The target is a DUF2004 domain-containing protein from Bacillaceae.

Target sequence: MESIQLFTKFMGLHADTAIDERKISFESTELYQDEIDEKLIPIMHLKQLPNPIQFDTLLYEDDKGNDWIAGIVVNPATNVREYIVLIHNGQPIVNEFLL

Starting nanobody sequence: QVQLQESGGGLVQPGGSLRLSCAASGRGSVFSPMSWFRQAPGKEREFVATAGNDGDNAFYADSVQGRFTVSRDNAKNTVYLQMNSLKPEDTAVYYCAIYRKRSEDDEDYYWGQGTQVTVSS

Predicted complex (target, then binder):
């Protein structure tokens, strides 16, 4: 499943309004684990993730001004999406491995 | 590469307020803490405040505690420093900074260009 589809799936479980996919911004970046705010991803999850992390970063602002951000960990060798953190108005509300 | 741009500085009387902004390039920065530093003429650059992802986990230098508040707008990839009850001692160039690591042994703060705050009668 592609990162945009994962983002809309997980937002859809929590959002009350329709999602306009044209408003989703997307950027891939590389971050070392210690560059990430320690409150966003539990340390026990980080231990199972690569370092550095290849993140697909997706951002959406809904019509009410709420922001939604996903960090999706991508294995660069296989292109498999391994993990998602979903952040709603600054709060991580999803921290899940993707099987 | 992260690029940082501060704005909002200016001249204000003692007791006044200012709001500084720092816009970051690159969406990956939304996952990292961002810090404010300041440098007065002839002095070393000193820490002011750090904003976590949501601002609720902010940390402040003793000299600004209770007067300054950090906040964050992730949609705009921007952090703010609300400065209240300003004193002449707060006069400085204010910089935003983000910690970055390029390898295990290559780490440093990336800095904006700074914005001048002058508190004077």
């Amino acid at each position: 499943m592609e990162s945009i589809q994962l983002f809309t799936k997980f937002m859809g479980l929590h959002a009350d309004t329709a999602i306009d996919e044209r408003k989703i911004s997307f950027e891939s970046t590389e971050l070392y684990q210690d560059e990430i705010d320690e409150k966003l991803i539990p340390i026990m999850h980080l231990k199972q993730l690569p370092n550095p992390i290849q993140f697909d970063t997706l951002l959406y602002e809904d019509d009410k001004g709420n922001d939604w951000i996903a960090g999706i960990v991508v294995n660069p060798a296989t292109n498999v999406r391994e993990y998602i953190v979903l952040i709603h108005n600054g709060q991580p509300i999803v921290n899940e491995f993707l099987l | 590469q992260v690029q940082l741009q501060e704005s909002g500085g200016g001249l204000v009387q003692p007791g006044g307020s200012l709001r500084l902004s720092c816009a970051a390039s690159g969406r990956g920065s939304v996952f990292s803490p961002m810090s404010w530093f300041r440098q007065a003429p002839g002095k070393e650059r000193e820490f002011v405040a750090t904003a976590g992802n949501d601002g609720d986990n902010a940390f402040y230098a003793d000299s600004v505690q209770g007067r300054f508040t950090v906040s964050r707008d992730n949609a705009k990839n921007t952090v703010y420093l609300q400065m209240n009850s300003l004193k002449p001692e707060d006069t400085a160039v204010y910089y935003c900074a983000i910690y970055r690591k390029r390898s295990e042994d290559d780490e440093d703060y990336y800095w904006g260009q700074g914005t001048q705050v002058t508190v004077s009668s």

All structures and outcomes described here are model predictions rather than experimental results.

## Design 1: S103F

The S103F variant is predicted to associate with the target far less readily than its parent, the starting nanobody. Both serine and phenylalanine at this CDR3 position only graze target Y32, so the ring adds no real packing. Elsewhere, binder F31 loses contact with target A70, and binder D54 loses its hydrogen bond to target Q91, suggesting an indirect cost. The parent, always the best design so far, is retained.

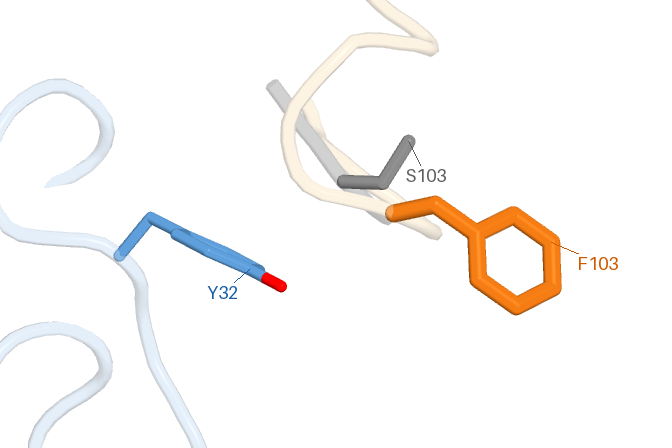
S103F beside target Y32, with the old side chain gray, the new one orange and target residues blue. Throughout, dashed lines are the polar contacts of just the one model drawn; the text follows the consensus of the predictions, so the two can differ.

## Design 2: G28S

When G28S is put into CDR1, predicted affinity holds. Glycine lightly touches target T29, L31 and T57, whereas serine packs against T29 and L31, and binder R27 gains contact with target L59. A small side chain appears to fit, but the added contacts bring no clear benefit, and the substitution is not kept.

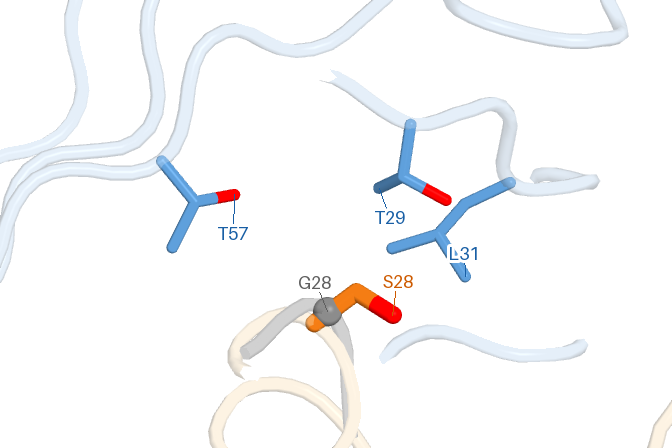
G28S with target T29, L31 and T57.

## Design 3: S32Y

In the S32Y variant, the modelled interaction is greatly weakened. The CDR1 serine hydrogen-bonds to the backbone of target E35; with tyrosine, the binder cannot be placed reliably. Serine probably suits this close approach to the main chain, where a ring would hold the hydroxyl too far out.

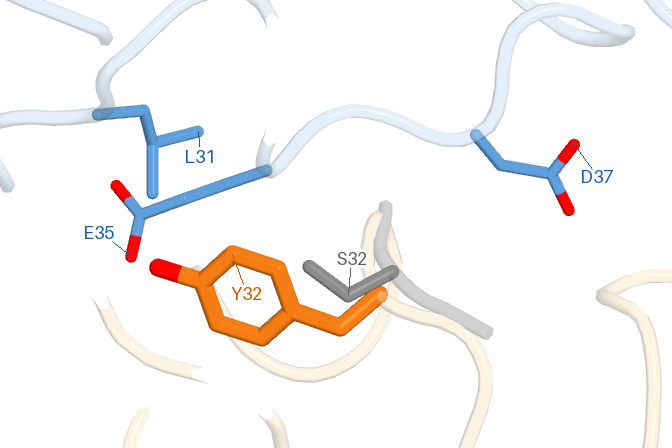
S32Y with target L31, E35 and D37.

## Design 4: Y99S

Binding is evaluated for Y99S, which is predicted to hurt it. The CDR3 tyrosine brushes target D34 and E35, while serine makes no lasting contact and the binder docks differently. The larger side chain may help position the loop despite touching the target so lightly.

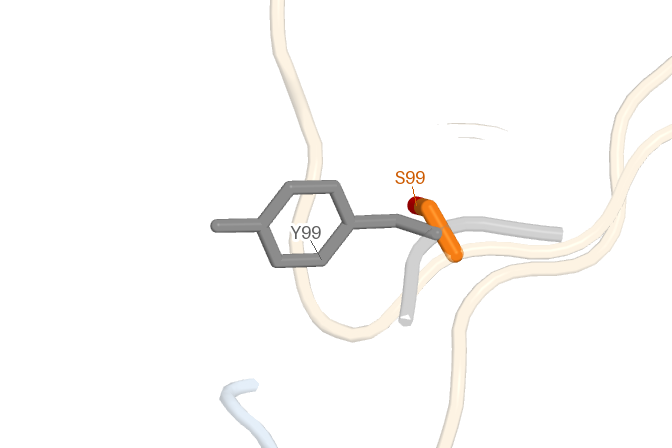
Y99S, with the parent laid onto the new pose.

## Design 5: F31D

According to the model, F31D probably lowers affinity sharply. In CDR1, F31 nestles among target L31, L40, F55, T57, I69, A70, G71 and I87, and shares a backbone hydrogen bond with target D37. The variant has no dependable binding mode. Aspartate likely leaves this mostly hydrophobic pocket unfilled and brings a charge that is costly to bury.

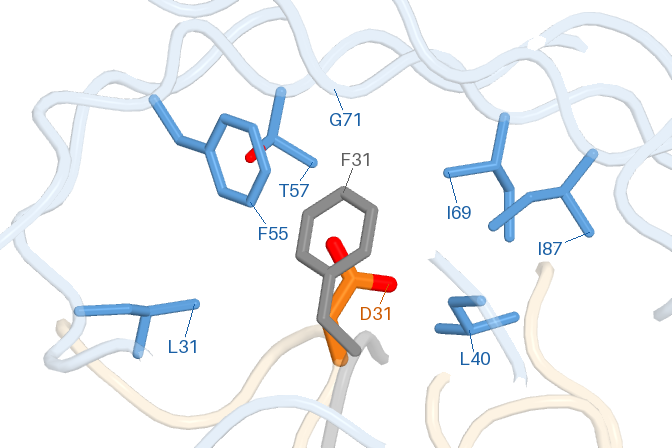
F31D laid onto the parent's pose, with target L31, L40, F55, T57, I69, G71 and I87.

## Design 6: D56Y/R102L

Against the target, D56Y/R102L is predicted to perform far worse than the parent. D56 in CDR2 has no stable target contact, and R102 in CDR3 only skims target Y32, yet the variant's placement becomes uncertain. These contacts do not explain the loss, and neither substitution can be blamed alone.

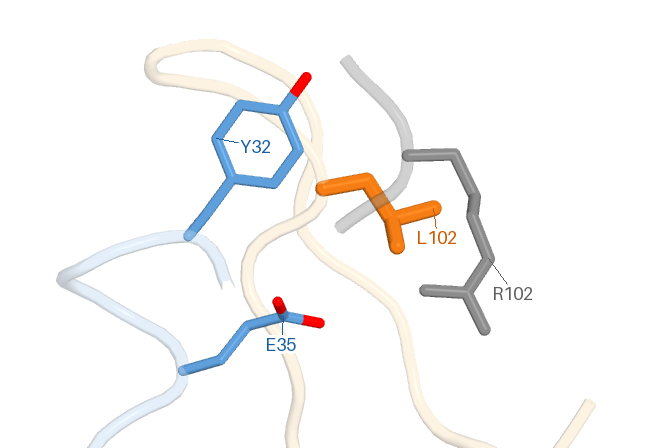
R102L laid onto the parent's pose, with target Y32 and E35.

## Design 7: G55P/R102E

The G55P/R102E variant is predicted to associate more readily than the parent. In CDR2, proline lightly touches target N89, where glycine has no steady partner. In CDR3, glutamate grazes target Y32 just as arginine does. Binder N57 also loses its hydrogen bond to target K39, so the contacts hardly account for the gain. Proline may stiffen its loop favorably, but the two effects cannot be separated. This variant becomes the parent.

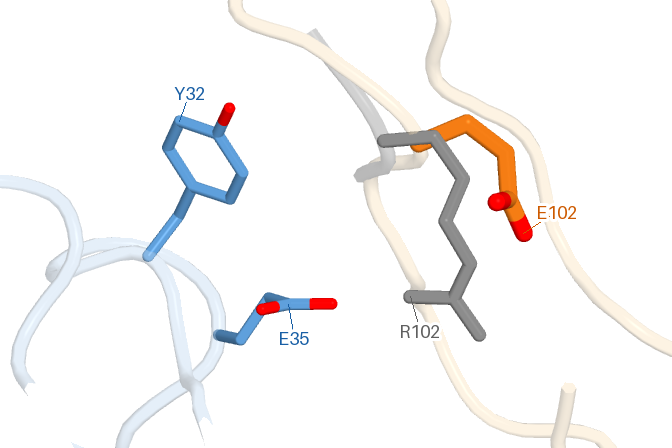
R102E with target Y32 and E35.

## Design 8: G26M/V30P

When G26M/V30P is introduced into CDR1, predicted affinity falls steeply. In the parent, G26 brushes target E27 and V30 rests against target I69; the variant finds no convincing placement. Removing glycine and adding proline both restrict the backbone, so either could distort the loop that presents binder F31.

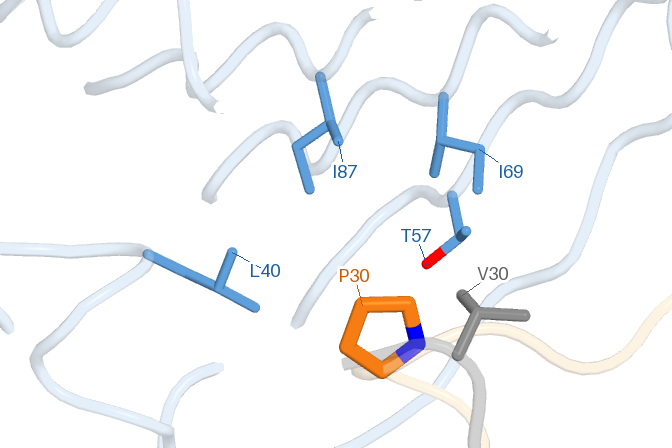
V30P with target L40, T57, I69 and I87.

## Design 9: V30G/Y99W

In the V30G/Y99W variant, the computed interaction is much weaker. Binder V30 contacts target I69, and in the current parent Y99 packs against target D34 and E35. The variant yields no reliable complex. Glycine removes a hydrophobic side chain and tryptophan demands more room, so either or both may be responsible.

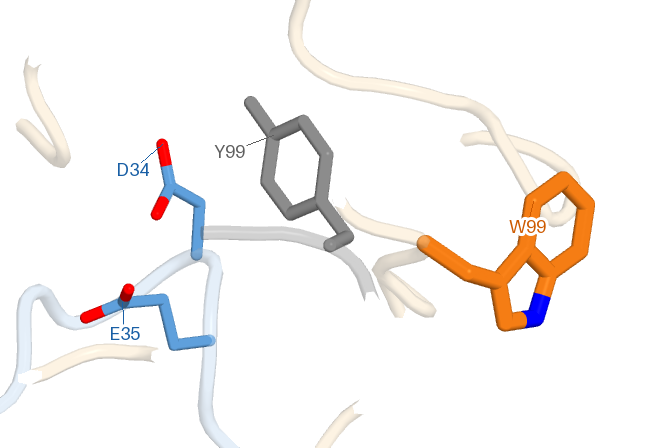
Y99W with target D34 and E35.

## Design 10: Y99L

Binding is evaluated for Y99L, which neither helps nor hurts in the prediction. Tyrosine's packing against target D34 and E35 gives way to a light touch from leucine. Taken with Y99S in the earlier parent, this suggests that some bulk matters more than the ring or its hydroxyl. The parent keeps Y99.

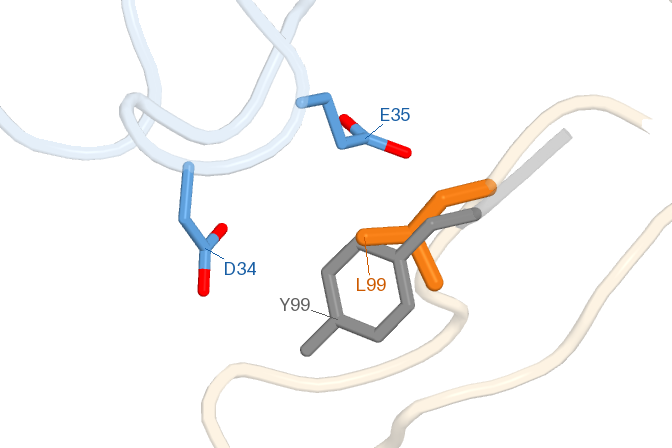
Y99L with target D34 and E35.

## Design 11: G28Y/G52S

According to the model, G28Y/G52S probably lowers affinity a great deal. The light contacts of binder position 28 shift from target T29 and L31 to E27 and T29. In CDR2, S52 hydrogen-bonds to target D37, which glycine only grazes.

CDR1 contacts also change more widely. Binder S29 gains target L31, binder F31 trades target L31 for V85, binder V30 leaves target I69, and binder R27 loses its backbone hydrogen bond to target E27. The new hydrogen bond apparently cannot offset this rearrangement, whichever substitution causes it.

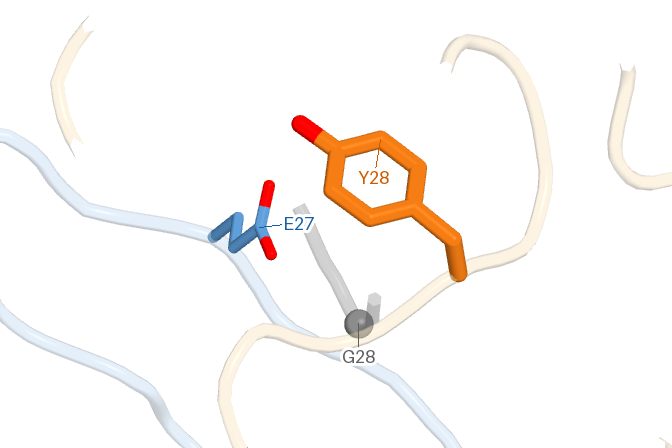
G28Y with target E27, the parent laid onto the new pose.

## Design 12: G28M/G52A

Against the target, G28M/G52A is expected to perform far worse than the parent. Binder G28 lies lightly against target T29 and L31, and binder G52 against target D37; the variant has no trustworthy pose. These glycines may allow a close approach or a particular backbone shape, although changing both again leaves their separate roles unresolved.

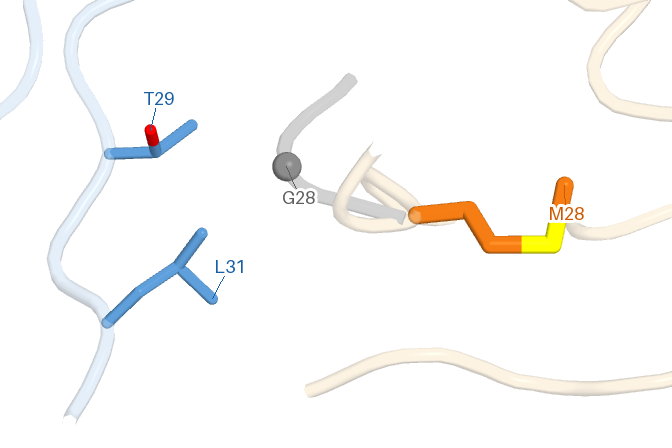
G28M laid onto the parent's pose, with target T29 and L31.

## Design 13: D54N/S103G

The D54N/S103G variant is predicted to associate far less readily than the parent. D54 in CDR2 hydrogen-bonds to target Q91, and S103 in CDR3 skims target Y32. The variant's binding mode is uncertain. Asparagine can still form hydrogen bonds but lacks aspartate's charge, while glycine may loosen CDR3; either change could contribute.

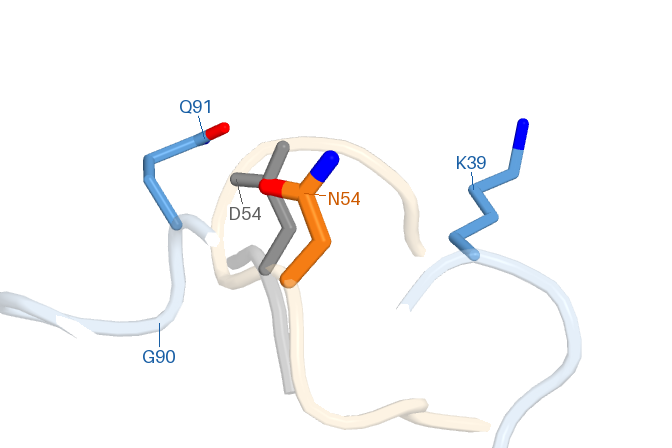
D54N laid onto the parent's pose, with target K39, G90 and Q91.

## Design 14: G28N

When G28N is put into the binder, predicted affinity falls. Asparagine brushes target E27 and T29 instead of T29 and L31, and binder R27 loses its backbone hydrogen bond to target E27, as it does in G28Y/G52S. Since serine is tolerated in the earlier parent, the likely limit is size, with larger side chains displacing this stretch of CDR1.

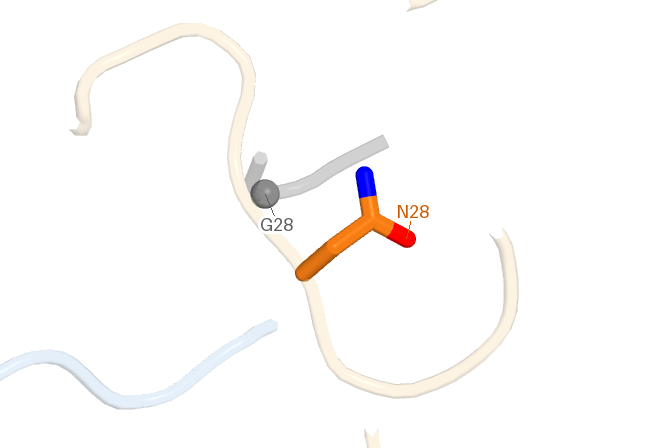
G28N, with the parent laid onto the new pose.

## Design 15: R100I/K101G

In the R100I/K101G variant, the modelled interaction is severely weakened. In the parent's CDR3, R100 forms a salt bridge with target E35. Its neighbor K101 forms another with target D34, makes a backbone hydrogen bond to E35, and packs against both and target Y32. The variant cannot be docked with confidence, plausibly because it removes both positive charges facing this acidic patch.

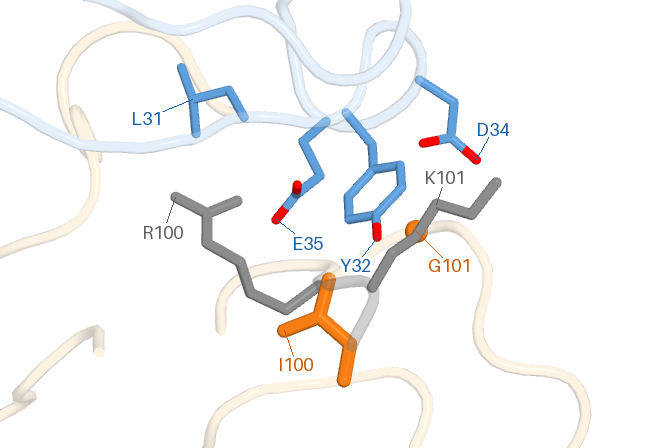
R100I/K101G with target L31, Y32, D34 and E35.

## Design 16: P33S

Binding is evaluated for P33S, which is predicted to help it. The CDR1 proline packs against target D37, whereas serine only grazes it. However, binder R100 gains a hydrogen bond to the backbone of target E35. Releasing proline's constraint may let the loops settle more favorably. The substitution is kept.

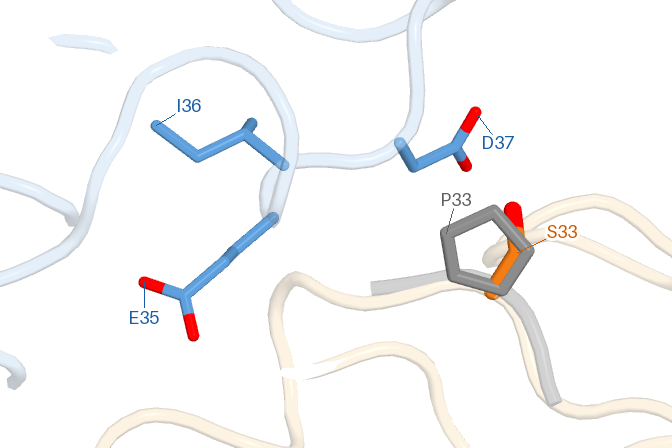
P33S with target E35, I36 and D37.

## What the predictions favor

The best design overall is P33S/G55P/R102E, which has a confidently modelled interface and is predicted to bind better than the starting nanobody.

Final sequence: QVQLQESGGGLVQPGGSLRLSCAASGRGSVFSSMSWFRQAPGKEREFVATAGNDPDNAFYADSVQGRFTVSRDNAKNTVYLQMNSLKPEDTAVYYCAIYRKESEDDEDYYWGQGTQVTVSS

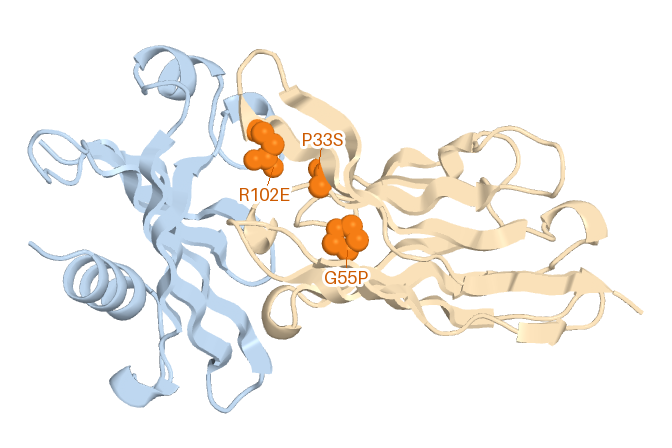
The final complex, with the target pale blue, the binder pale orange and the P33S/G55P/R102E side chains as orange spheres.

The predictions favor a large hydrophobic anchor, F31, in the target's nonpolar pocket, flanked by binder V30 against target I69 and a small hydrogen-bonding residue, S32, at the backbone of target E35. They also favor positive side chains at binder positions 100 and 101, tested only together, opposite target D34 and E35, with tyrosine or leucine supplying bulk at binder position 99. Hydrogen bonds from binder R27, N53 and D54 to target E27, D37 and Q91, respectively, support this core.

Around it, the model prefers serine to proline at binder position 33, and P55 with E102 as a pair. It disfavors aspartate at the anchor, aromatic replacements for S32 or S103, and the tested side chains larger than serine at position 28. Binder V30 and G52 are safest left alone, although the evidence comes only from double substitutions. Extra contact is by itself no sign of better predicted binding, so each substitution is best judged by its effect on the whole interface.